The target is a 2-oxoacid:acceptor oxidoreductase family protein from Thermodesulfobacteriota, possibly a single domain of it. The site combines a largely hydrophobic surface, formed by helices and strands, with an exposed strand edge that runs into a polar loop.

Target sequence: MRKRTRLVFSGSGGQGVITAAIILAEAAVIHEGLNATQAQSYGAAARGGATRSDIIISSEEINFPGVTQPNILVCLTQEAYNSFSPIIRPGGTLLTDSRYVQQ

The starting design is an 89-residue minibinder: DDDDDDGDLEFTAEREIDGDRITYRIYADGRPVATLDKPLDDDNTVMFRYHLPPDNLSPDEQRQRAASLAAAALILIFDGETVRPRVRR

Co-folded model of the target and the binder:
């Protein structure tokens, strides 16, 4: 595992984006003994785009919770993919919902 | 007491390599709930598929989908080294 993994979960409201991010962060802390942060935005993103949650998982202390270039980008809708695909770190992993997202 | 932690879902995954893709079949408490498909000709993209269409999911099914997605992310973080992600329901 990398010393630090930066993830962005994105989709529309009601798809469990924030819930999935919280579950992941909790599992990292509780079951893997790592440090994790989770931050989210909604409301404004739903009107002009996608809902987003940022997660950092690290073996080291995390001093800033924001993610600018995720190692793993999760897009649950075409809108989220269109909005956030450019931010992915070069060589990063894109995780999509195959029922809703076409590249 | 804490040894009977029935509040946690235990996820397992089976990894299968079929020529041009890797498939992880994700199980929650032994029941299939999702797949991850990684086409080998596009090594940056992984496709998640929950076993039910996302339309009209019950609150419990929505939570299970979210947990399945978190489990999928754990598989990717550990590069398949951990095939038993554990998440809270």
């Amino acid at each position: 595992m990398r010393k630090r993994t930066r993830l962005v979960f994105s989709g529309s409201g009601g798809q469990g984006v924030i819930t999935a991010a919280i579950i992941l962060a909790e599992a990292a802390v509780i079951h893997e003994g790592l440090n994790a942060t989770q931050a989210q935005s909604y409301g404004a993103a739903a009107r002009g785009g996608a809902t987003r949650s940022d997660i950092i998982i690290s073996s080291e202390e995390i001093n800033f919770p924001g993610v600018t270039q995720p190692n793993i980008l999760v897009c649950l809708t075409q809108e989220a993919y269109n909005s956030f695909s450019p931010i992915i770190r070069p060589g990063g992993t894109l995780l999509t919902d195959s029922r809703y997202v076409q590249q | 007491d804490d040894d009977d932690d029935d509040g946690d879902l235990e996820f397992t995954a089976e990894r299968e390599i079929d020529g041009d893709r890797i498939t992880y079949r994700i199980y929650a408490d032994g029941r299939p709930v999702a797949t991850l498909d990684k086409p080998l000709d596009d090594d940056n993209t992984v496709m998640f598929r929950y076993h039910l269409p996302p339309d009209n999911l019950s609150p419990d099914e929505q939570r299970q989908r979210a947990a399945s997605l978190a489990a999928a992310a754990l598989i990717l973080i550990f590069d398949g080294e951990t095939v038993r992600p554990r998440v809270r329901r």

All structures and binding effects described here are computed, and none has been measured in an experiment.

At the outset, the binder's fourth strand pairs with the backbone of target L94, T96 and S98, and the loop that follows rests against target R99 and Y100. The binder's helix lies across target A20, I23, L24 and their neighbours, while its fifth strand reaches target I23 and H31. A script chooses the mutations, and each variant is built on and compared with the incumbent, the best design so far.

The first variant, M47L/P85F, is expected to enhance affinity. Binder position 47, on the fourth strand, touches target S98 with either side chain. On the fifth strand, proline 85 had no lasting contact, whereas phenylalanine lies against target A27 and H31. Covering that helical surface with an aromatic ring is a plausible source of the gain, although the mutations are not tested separately and binder F48 loses its hydrogen bonds to target S98. This variant becomes the incumbent.

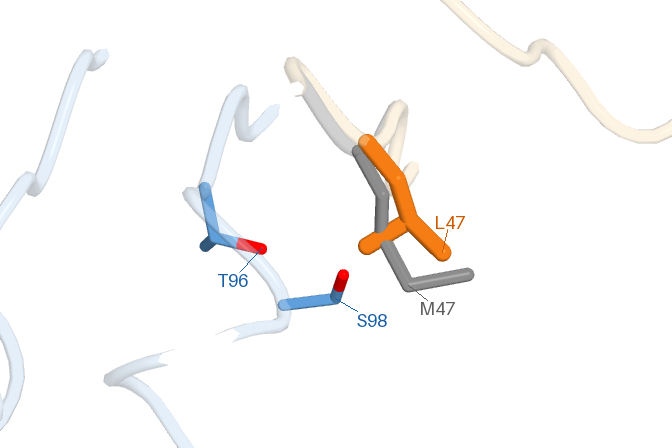
M47L beside target T96 and S98, with the old side chain in gray, the new one in orange and target residues in blue. In every panel, a dashed line is a polar contact in that particular model; the discussion ignores those that don't recur across predictions.

T45L/Y50F is predicted to be neutral. On the fourth strand, position 45 trades a hydrogen bond to target Q103 for a hydrophobic contact with target L94. Position 50 bonds to target R99 through its backbone, which needs no tyrosine hydroxyl. Binder F48 regains its bonds to target S98, but binder L69 loses touch with target F9 and V74. Gains and losses may cancel, and the incumbent stays.

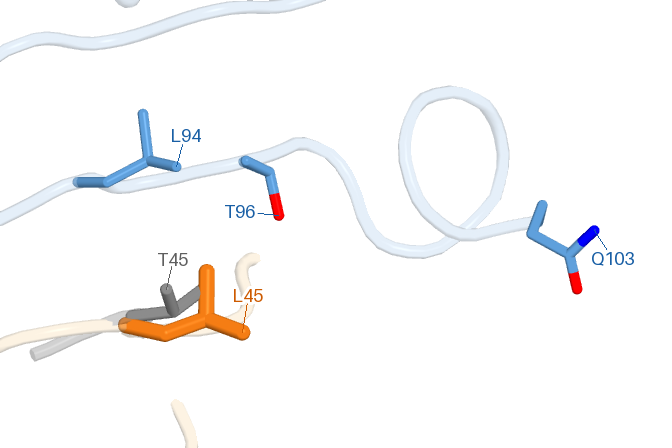
T45L with target L94, T96 and Q103.

With R49E/R63D/A70V, predicted affinity decreases sharply. Glutamate 49 removes a like-charge pairing with target R99 but only grazes that residue, and helix position 63 loses its faint contact with target T19 and I23. Binder A70 sat against target I23 and L24. Valine also reaches target A20, but the neighbouring binder L69 loses that same contact. A branched side chain may be propping the helix away from the surface, though the charge changes could contribute too.

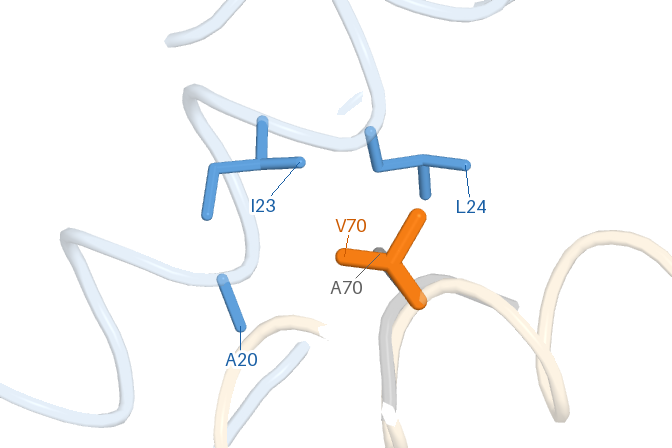
A70V with target A20, I23 and L24.

T45V/F48Y/A70D is predicted to be strongly deleterious. No reliable bound arrangement emerges, so only the old contacts can guide us. Valine cannot make the hydrogen bond from binder T45 to target Q103, and tyrosine adds a hydroxyl to the ring that lay against target L95. Aspartate 70 would put a charge against target I23 and L24, probably the greatest cost, since it must shed water with no polar partner to compensate.

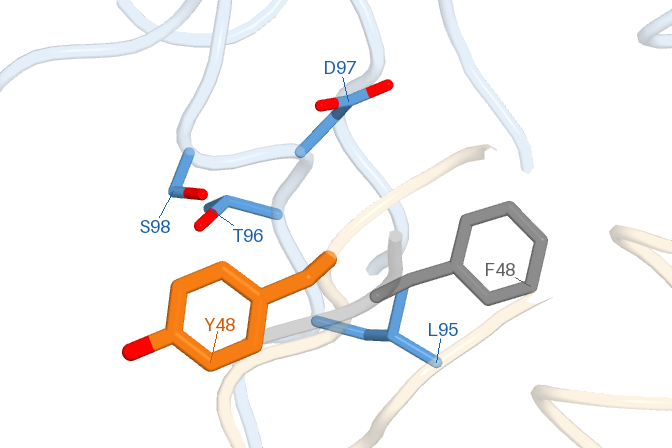
F48Y, with the variant overlaid on the earlier design's pose, near target L95, T96, D97 and S98.

For Y50H/L74G, the modelled interface deteriorates. Histidine 50 keeps the backbone hydrogen bond to target R99. In the helix, binder L74 covered target L24, which glycine hardly reaches, and binder A73 loses its contact there as well. The likely problem is the missing leucine, compounded by glycine's tendency to loosen helices.

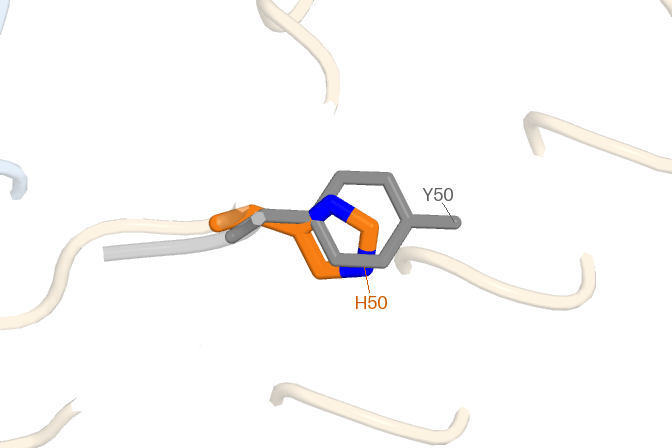
Y50H, with no target residue near enough to be drawn.

L52E/R65W/A70I is expected to reduce affinity greatly, and the binder's placement becomes too uncertain to read new contacts. Loop residue L52 had a backbone hydrogen bond to target R99. Binder R65, in the helix, had a salt bridge to target D97 and a hydrogen bond to the backbone of target Q15, a pairing that tryptophan is poorly equipped to replace. Isoleucine also brings bulk to position 70, facing target I23 and L24. Either helix mutation could plausibly disrupt the fit.

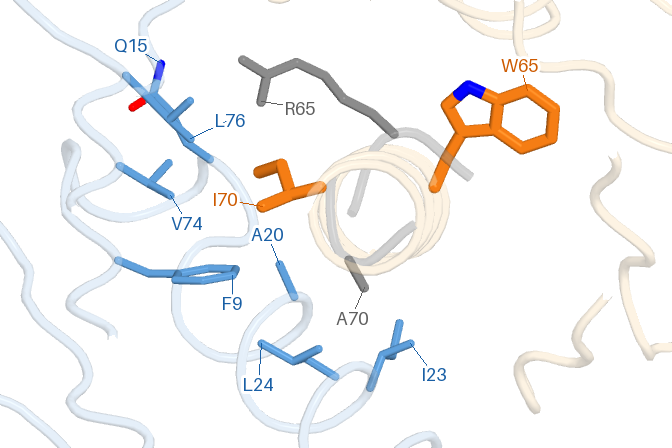
A70I and R65W, with the variant overlaid on the earlier design's pose, near target Q15, A20, I23 and L24.

N44T/V46A/F78L is predicted to be beneficial. Loop position 44 keeps its backbone pairing with target L94. Strand position 46 keeps its pairing with target L94 and T96, but gives up side-chain contact with target T93 and L95. At the end of the helix, leucine 78 retains the contact with target E32 and drops those with target M1 and L34.

Elsewhere, the backbone of binder D43 bonds to target T93 and binder F48 bonds to target S98 again, while binder T45 loses its bond to target Q103. Smaller side chains may let the strand settle closer, but the same new bonds appeared with T45L/Y50F to no advantage, so the contacts do not fully explain the result. This is the new incumbent, carrying these mutations along with M47L/P85F.

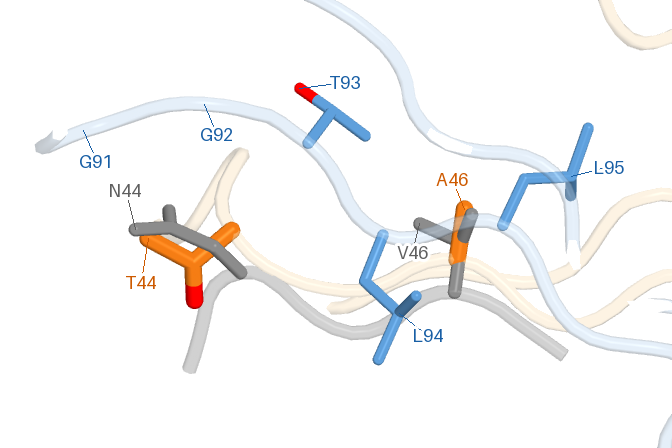
V46A and N44T along target G91, G92, T93, L94 and L95.

Predicted affinity is essentially unchanged by L52K/I77V. Binder position 52 only brushes target R99, whether leucine or lysine. In the helix, I77 fills a pocket lined by target M1, T5, L7, L24 and I57. Valine no longer reaches M1 or L24 but keeps the rest, which appears to be enough. The incumbent is retained.

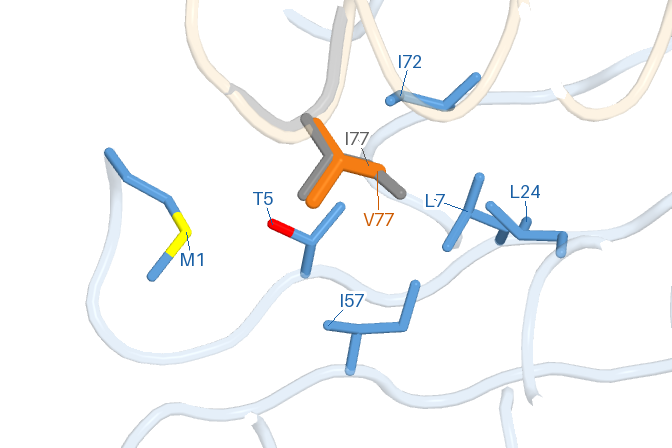
I77V among target M1, T5, L7, L24, I57 and I72.

P39A/P54V/I77V is also predicted to be neutral. Position 39, on the binder's third strand, has no persistent target contact before or after. Valine 54 only skims target R99 and Y100, where the loop proline rested on Y100, and valine 77 repeats its reduced set of contacts. Binder R49 and H51 lose interactions with target R99, while binder T45 recovers its bond to target Q103. The loop seems to tolerate some loosening.

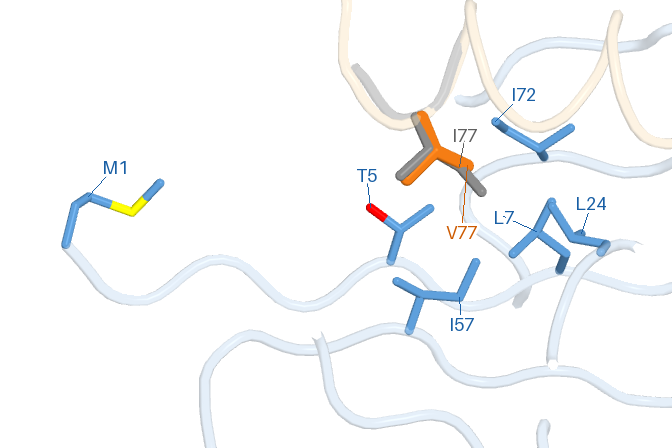
I77V in this variant, with target M1, T5, L7, L24, I57 and I72.

A46N/L52D is expected to reduce affinity. Asparagine 46 preserves the strand pairing, adds a hydrogen bond to the backbone of target L94 and touches target L95. Aspartate 52 gains a backbone bond to target R99. These added contacts do not account for a loss. One possibility is that a polar amide is costly to bury where the nonpolar valine and alanine were both accommodated, but the aspartate cannot be ruled out.

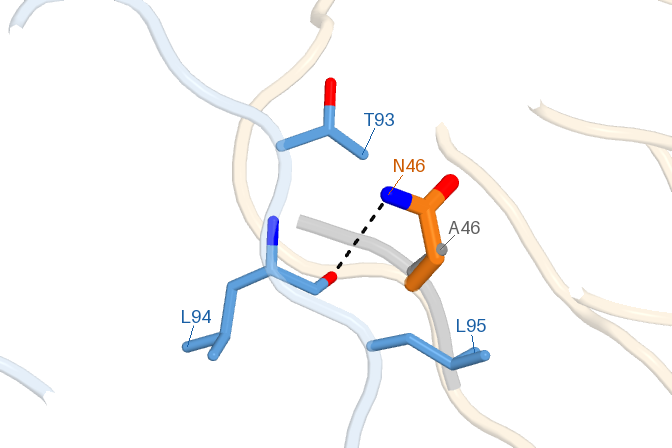
A46N beside target T93, L94 and L95.

With D18E/Q62R, the modelled interface holds steady. Position 18, on the binder's first strand, has no regular contact with the target, and helix position 62 just grazes target G14 as either glutamine or arginine. Both seem too peripheral for these mutations to matter.

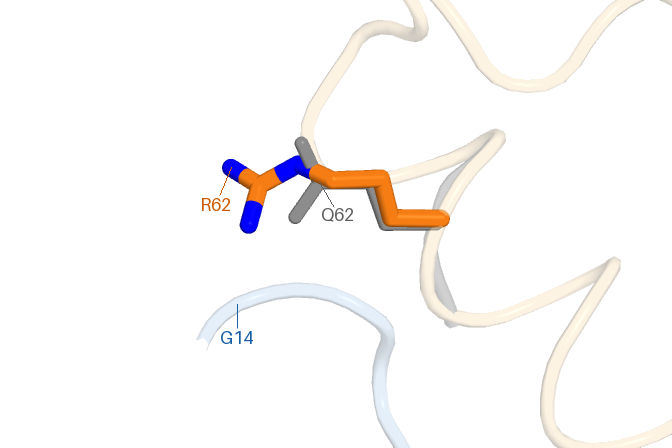
Q62R near target G14.

R49D/L52K leaves predicted affinity about where it was. Aspartate 49 turns the like-charge pairing with target R99 into a salt bridge, while lysine 52 again makes only glancing contact and binder H51 loses its backbone bond to R99. An exposed salt bridge competes with water and may be worth little. The result also suggests that an acid at position 49 was not the main trouble in R49E/R63D/A70V.

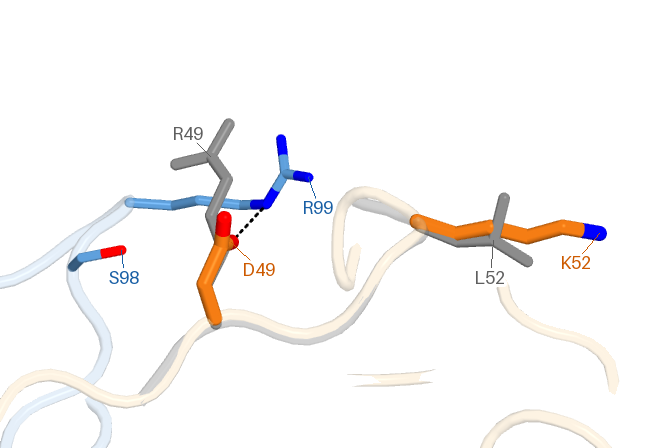
R49D and L52K with target S98 and R99.

The modelled interface deteriorates severely with P53L/D55T/A70G. In the binder loop, leucine 53 largely loses the proline's contact with target R99, and threonine 55 loses a faint one with target Y100. Glycine 70 scarcely reaches target A20 and L24, where alanine sat firmly against target I23 and L24. Binder Y50 and H51 lose their bonds to target R99, as does binder D79 to target M1. Position 70 may need both alanine's small size and its helix-favouring methyl group, although the loop mutations could share the blame.

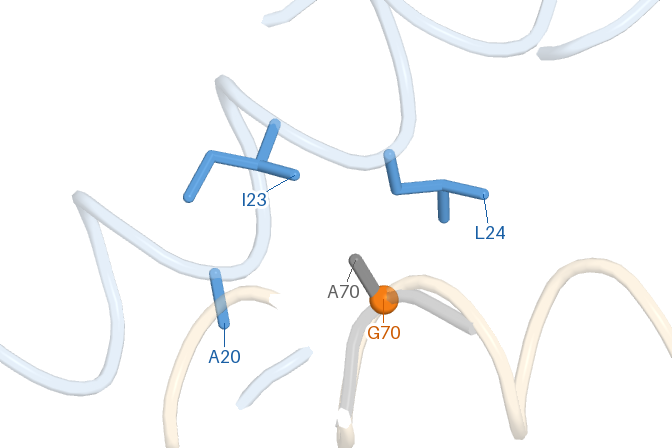
A70G with target A20, I23 and L24.

G80R/R88P is predicted to have no appreciable effect. Both binder positions lie in loops and previously had no stable target contact. Arginine 80 forms a salt bridge with target E32, while proline 88 stays uninvolved. Binder R86 gains contact with target H31, and binder D79 loses its bond to target M1. Once more, a new charge pair at the rim does not displace the incumbent.

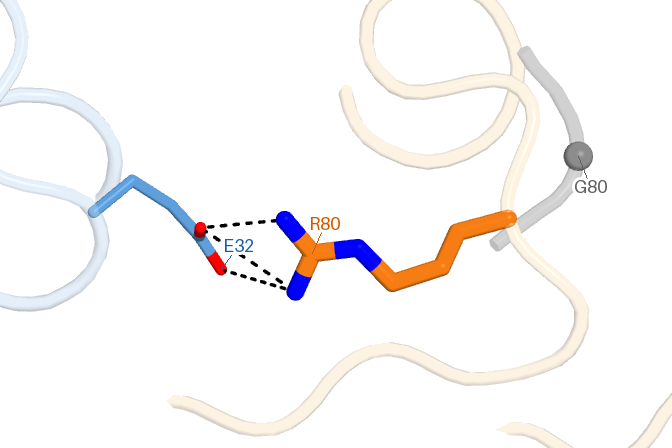
G80R with target E32.

Predicted affinity decreases with A13G/P39L/R65A. Binder strand positions 13 and 39 make no sustained target contact in either form. Alanine 65 gives up the arginine's bonds to target Q15 and D97. The strand pairing also slips: binder T44 and A46 gain backbone bonds to target G91 and G92, and lose those to L94 and T96, respectively. This suggests that R65 helps hold the binder in register, though the other mutations might act through its fold.

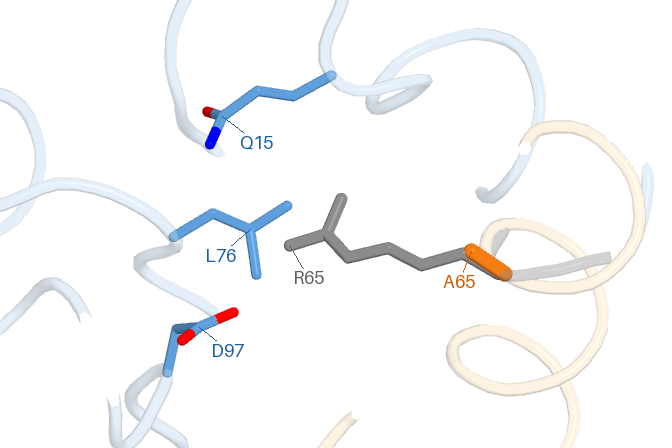
R65A with target Q15, L76 and D97.

D43E/I77K/F85I is predicted to be deleterious. Loop position 43 loses its backbone bond to target T93. Lysine 77 hydrogen-bonds to target T5 and still touches target I57, but loses target M1, L7 and L24, and brings a charge into a mostly hydrophobic pocket. Isoleucine 85 keeps target A27 but not H31. Since valine was tolerated at 77, lysine's charge is a reasonable suspect, alongside the loss of the ring at 85.

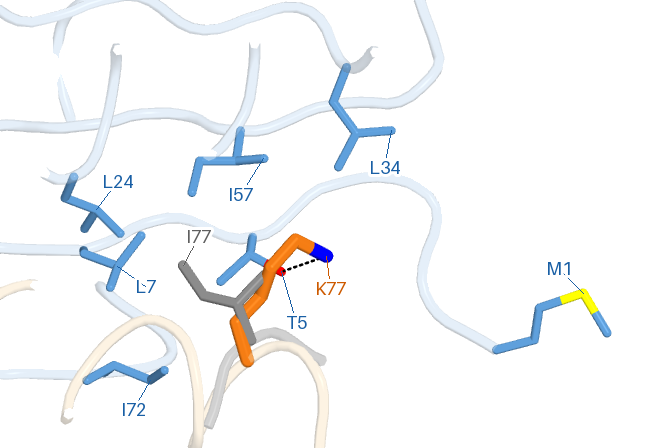
I77K among target M1, T5, L7, L24, L34, I57 and I72.

L47A/R65A/D79M is expected to reduce affinity. Binder position 47 makes only light contacts along the target strand either way, and loop position 79 exchanges a hydrogen bond to the backbone of target M1 for nonpolar contact with that residue. Alanine 65 again loses target Q15 and D97, and backbone bonds from binder F48, Y50 and H51 to target S98 and R99 are also lost. Both variants containing R65A weaken the modelled strand contacts, which supports an anchoring role for the arginine without isolating it.

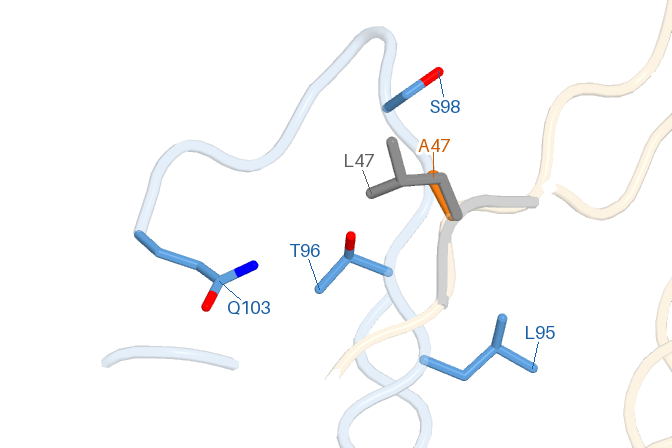
L47A beside target L95, T96, S98 and Q103.

The best design overall carries N44T/V46A/M47L/F78L/P85F. It is predicted to bind better than the starting design, and its interface is modelled with confidence.

Final sequence: DDDDDDGDLEFTAEREIDGDRITYRIYADGRPVATLDKPLDDDTTALFRYHLPPDNLSPDEQRQRAASLAAAALILILDGETVRFRVRR

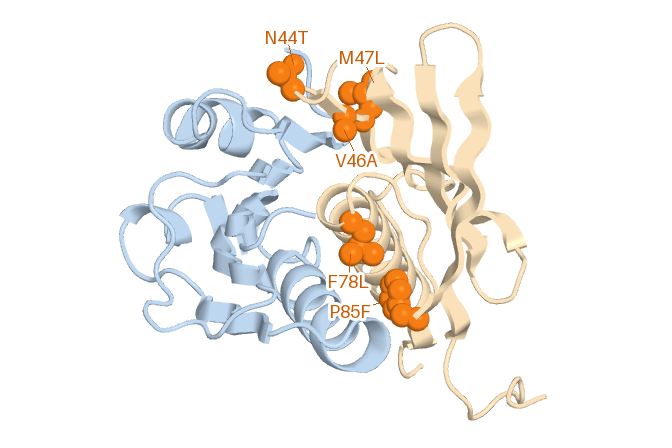
The whole final complex, with the target in pale blue, the binder in pale orange and the side chains that differ from the start as orange spheres.

For this target, the predictions favor a binder that pairs a strand with the exposed edge and seats a helix on the hydrophobic surface beside it. Binder positions 44, 46 and 48 bond to target L94, T96 and S98 through the backbone, with a small nonpolar residue such as alanine suiting position 46. Arginine at binder position 65 appears to anchor this arrangement through target D97 and Q15.

Along the binder helix, the favored pattern is alanine at 66, 70 and 73, close against the target, and leucine at 69, 74 and 76 to cover its hydrophobic side chains. Position 77 takes isoleucine or valine in the pocket around target L7 and I57. On the fifth strand, phenylalanine at 85 covers target A27 and H31.

The predictions argue most strongly against replacing binder A70: every variant with a larger, smaller or charged residue there fares far worse, though always in company with other mutations. They also discourage removing R65, putting glycine at 74, and burying polar or charged groups at 46 or 77. Added salt bridges to target R99 or E32 bring no predicted gain, so the fit of the helix and the register of the strand deserve attention first.